# Designing a nanobody against a Vibrio tapetis TusB/DsrH protein

The target is the putative sulphur relay protein TusB/DsrH from Vibrio tapetis.

Target sequence: MLHIIKTIAGLNDAMQYSNESDEFILVEAAIYAANAGHKDFKLIHVAPERVFLLSADIDARGLNEFVDVRFEVVDFSGWVTLTERHSQTMTWD

Starting nanobody (both chains are numbered sequentially): QVQLVESGGGLVQAGGSLRLSCAASGSTISGVAAGWYRQAPGKQRELVAAISSGGTIYYADSVKGRFTLSRDNAKNTVYLQMNSLKPEDTAVYYCNVRESIMYWGQGTQVTVSS

Backbone model:
Amino acid sequence: MLHIIKTIAGLNDAMQYSNESDEFILVEAAIYAANAGHKDFKLIHVAPERVFLLSADIDARGLNEFVDVRFEVVDFSGWVTLTERHSQTMTWD
Amino acid sequence: QVQLVESGGGLVQAGGSLRLSCAASGSTISGVAAGWYRQAPGKQRELVAAISSGGTIYYADSVKGRFTLSRDNAKNTVYLQMNSLKPEDTAVYYCNVRESIMYWGQGTQVTVSS
């Protein structure tokens, strides 16, 4: 399953339902948690290679130098590729 | 010790409806995270609908608008109302309750014929 995380609250909830084969894309307000200095960074307790960040939302918020480099950054084309790897998606808003 | 019993599965025509029930015993499910999973033959078990301990309800994007999760605290039961059923919804459906540990039911079969 691909988890599409739009909010910090959604991130917290999604982390409790995920399986080991699941992947996560952080978008919108959830992108702030990808900054290691953010209080909610600790919510991300899965392997970093399973977590993806939408470049558009990083750029819009000026987070380019603050997000943890272990997370892969993808554009909208990369988001389509992630979706195609999974049979199902769930949006956490 | 929590026990979960699913019911309400069966054979239904495409476009039809079913309501699944998950009756809990041994603990109250009020304020407890719960969910519905499904597993089709040869596929991985997947989350379909979830209710967080805070009461926020989430759905898999493929079922959003067709399925409704609800909870009846007086009956200690979680429901999944499934409308506009499609053949791809055919699976064994499992309820799950998350307390200190995860509790699973034995599952109920849903078969949607074309």

The structures and binding effects described here are predictions rather than measurements, and they may be mistaken.

## The CDR2 side chain beside target D13 and W92

The first candidate, A33G+Y58T, is expected to reduce affinity sharply. In the starting nanobody, A33 in CDR1 only grazes the target's Y17, while Y58 in CDR2 hydrogen-bonds to the target's D13 and rests against D13 and W92. The candidate has no reliable modelled binding position. Threonine is probably too short to replace the ring, though glycine could also loosen CDR1.

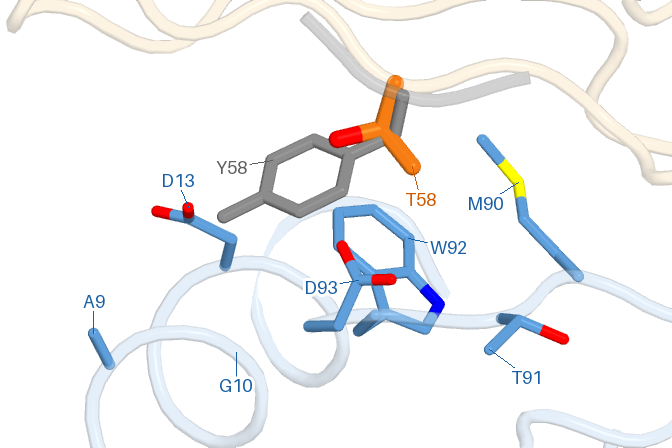
Y58T near target D13 and W92, with the old side chain in gray, the new one in orange and target residues in blue. Only one of the repeated predictions is pictured each time, with dashes for its possible hydrogen bonds; only those that persist from model to model count as bonds in the text.

Y58K, made alone on the starting design, is also expected to hurt badly. Lysine might seem a natural partner for the target's acidic D13, yet no convincing complex emerges. A flexible, charged chain probably cannot replace the flat surface that tyrosine offers to target W92.

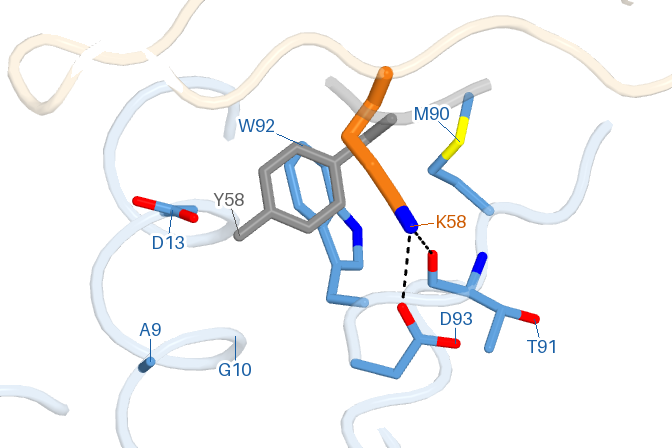
Y58K with target D13, M90 and W92.

## CDR1 and CDR2 around target Y17

A34D+Y59W is expected to enhance affinity, and it becomes the best design so far. Position 34 in CDR1 keeps its backbone hydrogen bond to target Y17, and position 59 in CDR2 still only brushes target M90 and T91. The differences lie elsewhere: binder A50 replaces framework L47 against target W92, and framework K64 gains a salt bridge to target D93. The nanobody may sit a little differently, but neither substitution can be credited alone.

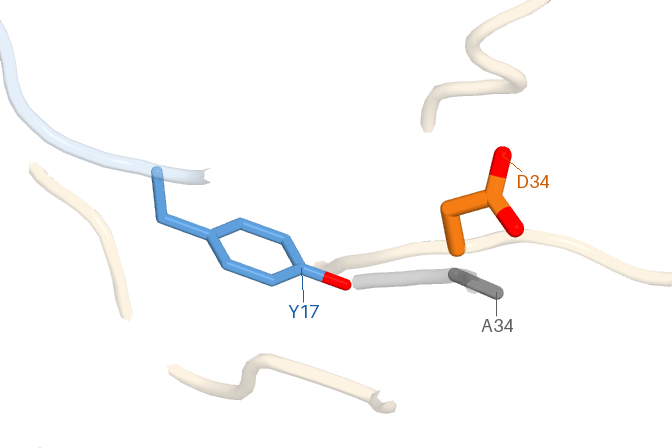
A34D beside target Y17.

Added to this design, S52D+E99L is expected to bring a large loss of affinity. S52 in CDR2 lies at the edge of target D13 and Y17, while E99 in CDR3 has no lasting contact. The candidate cannot be placed with confidence. Aspartate could repel target D13, although the CDR3 change may contribute too.

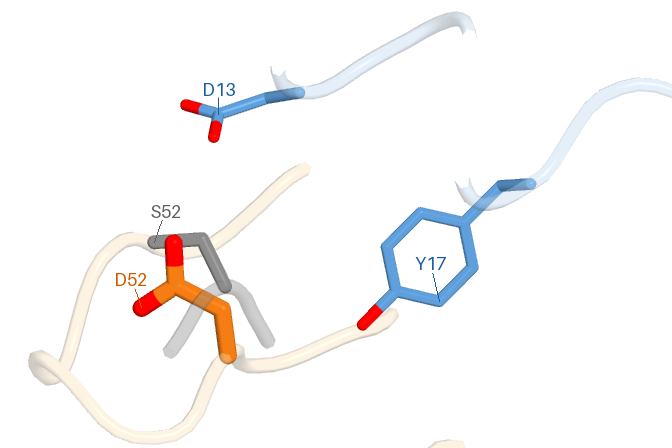
S52D near target D13 and Y17, overlaid on the earlier design's pose.

I51F+Y58L is likewise expected to hurt severely. I51 in CDR2 hydrogen-bonds to target Y17 through its backbone, and Y58 now touches target M90 as well as D13 and W92. With both replaced, the modelled binding arrangement is uncertain. Leucine cannot hydrogen-bond through its side chain, and a bulky phenylalanine might shift the backbone at 51.

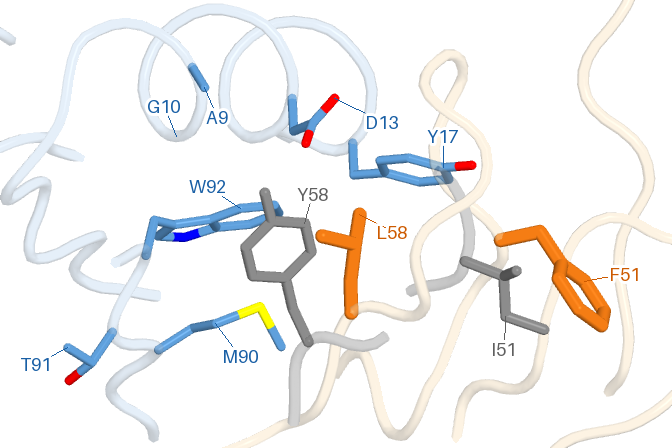
I51F+Y58L with target D13, Y17, M90 and W92.

For A50T+S52Q, the expectation is much lower affinity. A50 in CDR2 nestles against the target's Y17 and W92 rings, with S52 close by. Both replacements are larger, and no dependable complex is predicted, which suggests that this stretch has little room to spare.

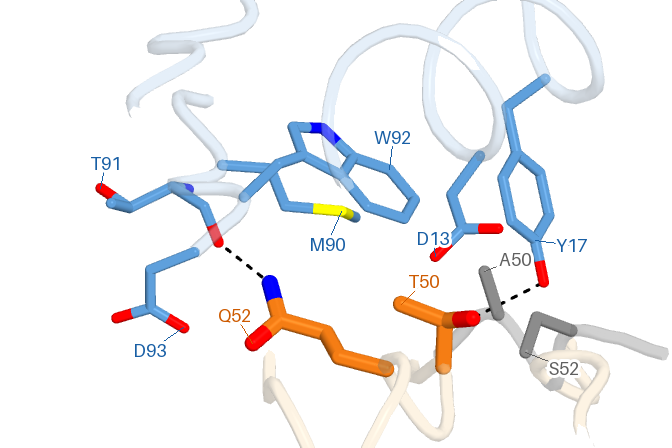
A50T+S52Q near target D13, Y17 and W92.

A50E+Y58S is expected to reduce affinity greatly as well, and its position on the target is unresolved. Glutamate would put a charge where alanine meets target Y17 and W92, while serine removes the ring that contacts target D13, M90 and W92. Either could be costly.

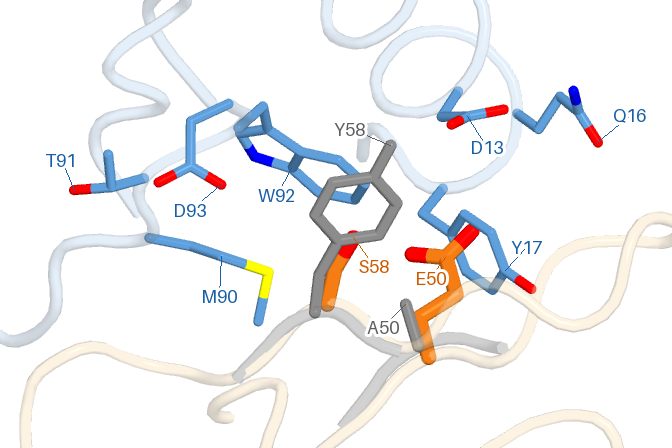
A50E+Y58S overlaid on the earlier design's pose, with target D13, Y17 and W92.

A50P is expected to hurt, though less drastically. Proline keeps alanine's contacts with target Y17 and W92 and also reaches M90, but the salt bridge from binder K64 to target D93 disappears. Proline is compact and nonpolar enough to fit, yet its rigid ring and missing backbone NH may strain the strand.

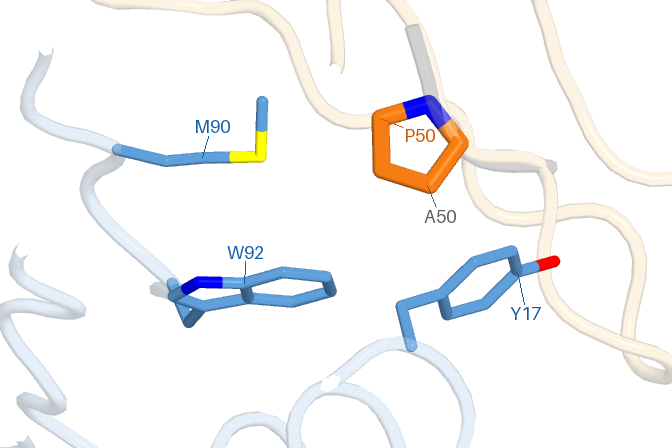
A50P among target Y17, M90 and W92.

With D34V, affinity is expected to fall. The backbone hydrogen bond to target Y17 survives, as it can with different side chains, while contact with target W92 passes from binder A50 back to L47. Aspartate may position this part of the nanobody better than branched, nonpolar valine does, but the direct contacts do not show why.

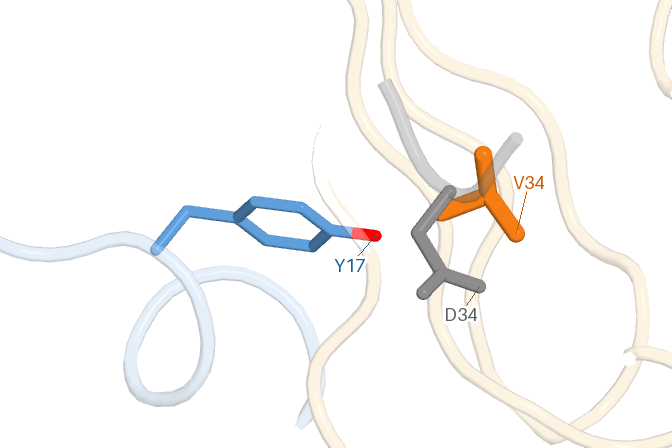
D34V beside target Y17.

I51V+W59Y, which trims one side chain and restores the original tyrosine, is expected to hurt. Position 51 keeps its backbone bond to target Y17, and position 59 stays marginal. Binder L47 again takes over from A50 at target W92, and the K64 salt bridge is lost. This undoes the contact changes seen with A34D+Y59W and hints at a role for W59, though I51V clouds the comparison.

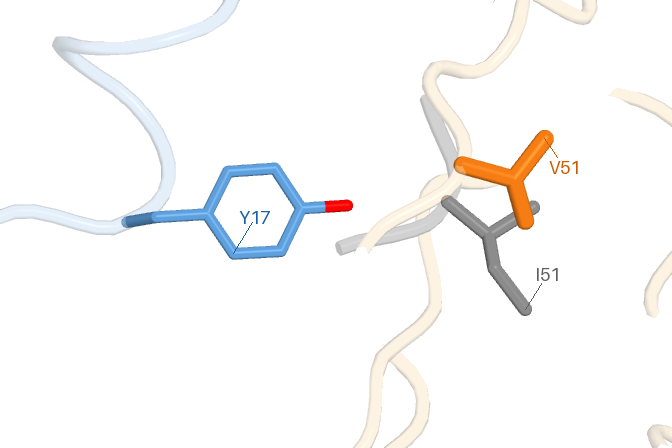
I51V beside target Y17.

## Position 58 and the framework contacts

I51V+Y58S is expected to reduce affinity. V51 retains the backbone bond to target Y17, but S58 touches only target W92, giving up D13 and M90, and the K64 salt bridge goes too. Framework residues Y37, Q44 and R45 gain hydrogen bonds to target Y17, N19 and S21, with Q44 meeting S21 and R45 meeting N19. These apparently fail to compensate.

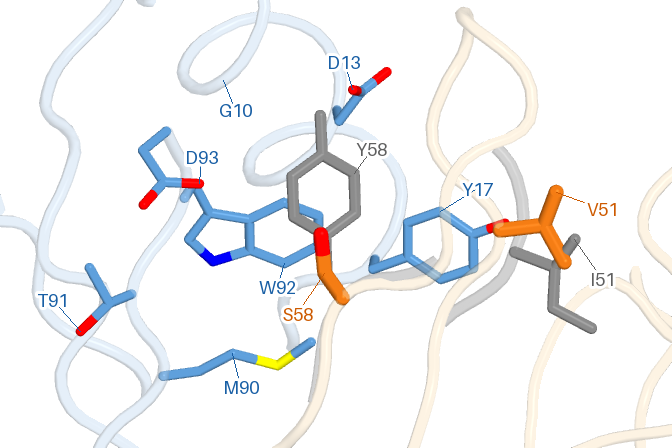
I51V+Y58S with target D13, Y17, M90 and W92.

Y58F removes just a hydroxyl group and is expected to hurt. The ring still lies against target D13 and W92, but the hydrogen bond to D13 and the M90 contact are gone, as is the K64 salt bridge. Binder Q44 gains a hydrogen bond to target S21, and L47 regains target W92. Since phenylalanine is tolerated better than lysine was, the ring and the hydroxyl each seem to contribute.

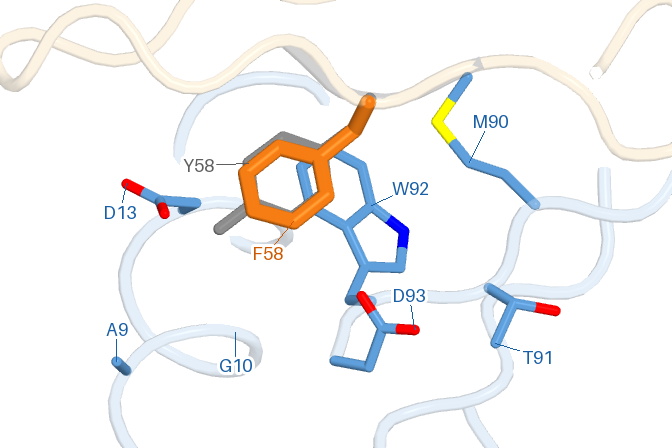
Y58F near target D13, M90 and W92.

## The loops and the CDR2 contact surface

S53V+I101T is expected to help, and it takes over as the best design so far. Neither position 53 in CDR2 nor position 101 in CDR3 holds a persistent contact with the target, before or after. Binder L47 picks up target W92 while the K64 salt bridge is lost, so that bridge is evidently not required for a predicted gain. The contacts leave the improvement unexplained.

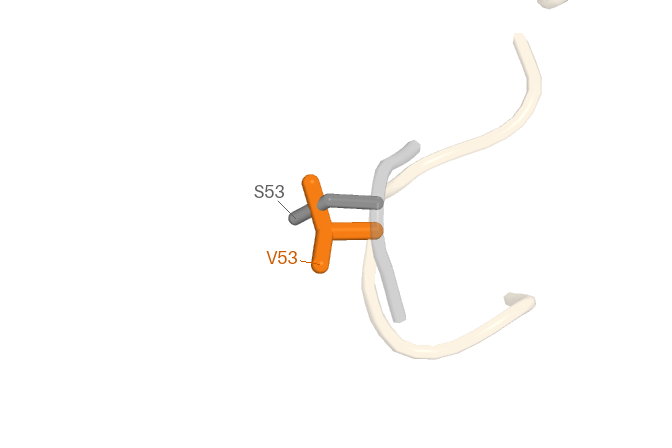
S53V, with no target residue near enough to show.

On this new background, S52Y is expected to cut affinity steeply. The small serine sits against target D13, and with tyrosine in its place no trustworthy complex is predicted. Crowding is the likely cause, and it would also fit the earlier results with aspartate and glutamine here.

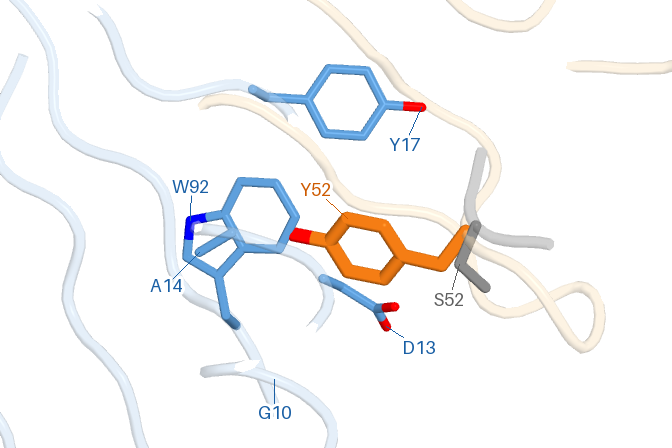
S52Y overlaid on the earlier design's pose, near target D13, A14 and Y17.

A50Y is expected to hurt a great deal. Tyrosine keeps the contacts with target Y17 and W92 and extends to D13, and binder R45 gains a backbone hydrogen bond to target N19. However, target Y17 loses its hydrogen bonds to the backbones of binder D34 and I51, along with its contact with L47. The large ring appears to push Y17 away from its partners.

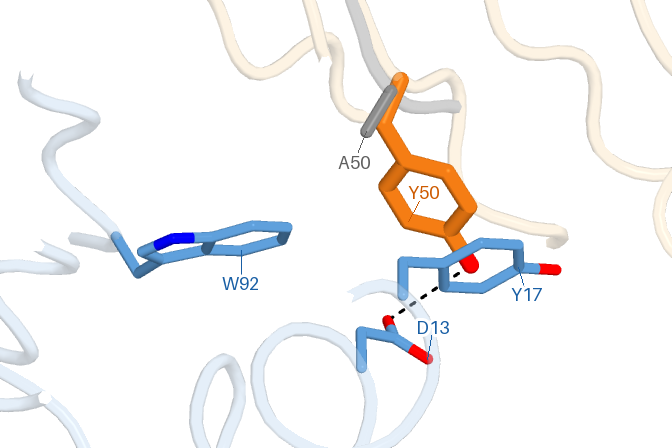
A50Y among target D13, Y17 and W92.

A large drop in affinity is also expected from A50M+Y58L, which has no well-defined modelled complex. Methionine may overfill alanine's space by target Y17 and W92, while leucine lacks the hydroxyl for target D13. Hydrophobic character alone does not seem enough for this pair of positions.

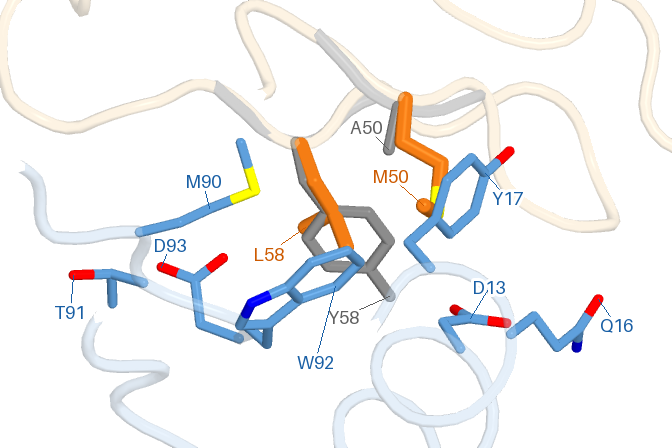
A50M+Y58L overlaid on the earlier design's pose, with target D13, Y17 and W92.

## CDR1 and its surroundings

D34N+Y58F is expected to hurt substantially, conservative as both substitutions are. N34 keeps the backbone bond to target Y17, and F58 still meets target D13 and W92 but cannot hydrogen-bond to D13. The penalty is greater than for Y58F alone, so the charge at 34 may matter, although the two candidates were built on different backgrounds.

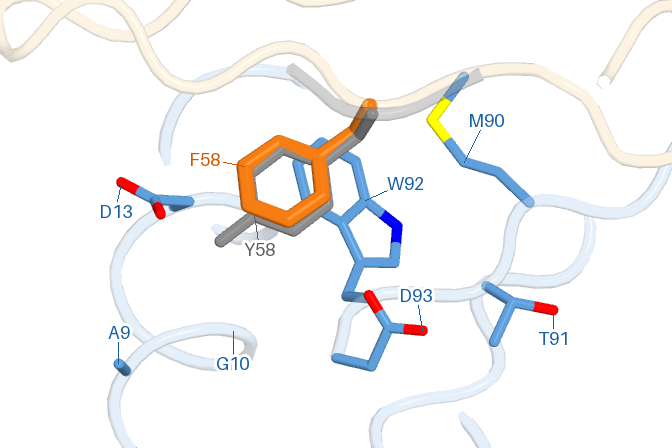
Y58F beside target D13 and W92.

A33L is expected to enhance affinity and is carried forward. Neither alanine nor leucine at this CDR1 position makes a stable contact with the target in this design. Leucine might steady the loop next to D34, but the contacts offer no explanation.

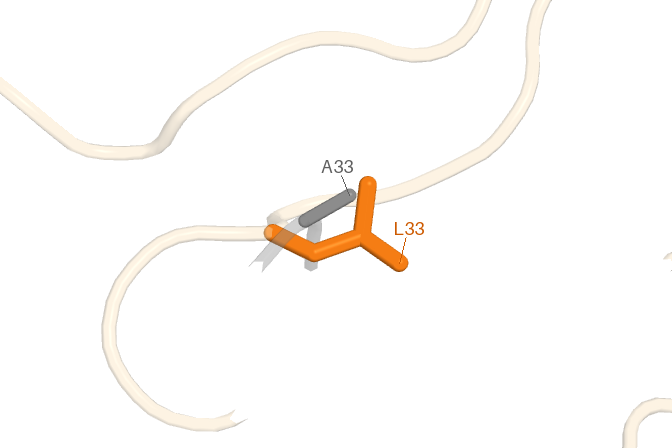
A33L, with no target residue within drawing distance.

## What the target wants from a binder

The best design overall carries A33L+A34D+S53V+Y59W+I101T. It is expected to bind far better than the starting nanobody, and its interface is predicted with confidence.

Final sequence: QVQLVESGGGLVQAGGSLRLSCAASGSTISGVLDGWYRQAPGKQRELVAAISVGGTIYWADSVKGRFTLSRDNAKNTVYLQMNSLKPEDTAVYYCNVRESTMYWGQGTQVTVSS

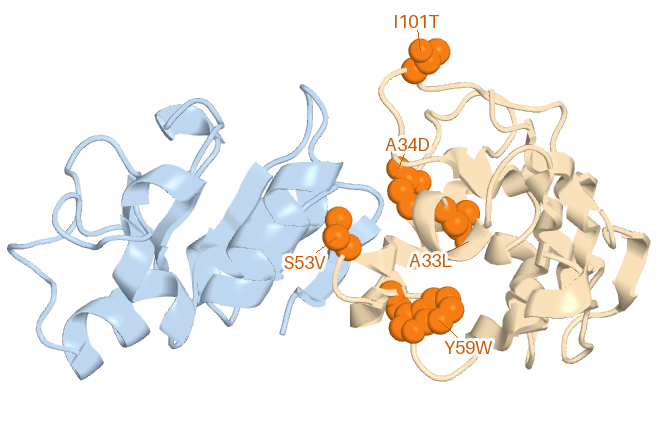
The final complex, with the target in pale blue, the nanobody in pale orange and side chains that differ from the start as orange spheres.

The predictions favor a close fit around the target's helical residues D13 and Y17 and its strand residue W92. Target Y17 hydrogen-bonds to the backbones of binder D34 and I51 and lies against D34, L47 and A50. Small side chains are preferred nearby, alanine at 50 and serine at 52. At 58 the preference is for tyrosine, which combines a hydrogen bond to target D13 with a ring against D13, M90 and W92. Aspartate fares better than valine at 34, and no candidate that replaces I51 improves.

The framework supplies the rest of the modelled interface. Binder L47 offers a nonpolar surface to target M1, M90 and W92, and D61 hydrogen-bonds to target T89 and T91, partly backbone to backbone. E46 and S62 meet target Q88, and K64 again pairs with target D93. None of these positions was varied, so their ideal side chains are untested.

The predictions argue against added bulk at 50 or 52, proline at 50, any loss of the ring or hydroxyl at 58, and probably an acidic residue next to target D13. They favor keeping that core intact and varying the positions around it, since the predicted gains come from residues whose side chains make little direct contact with the target.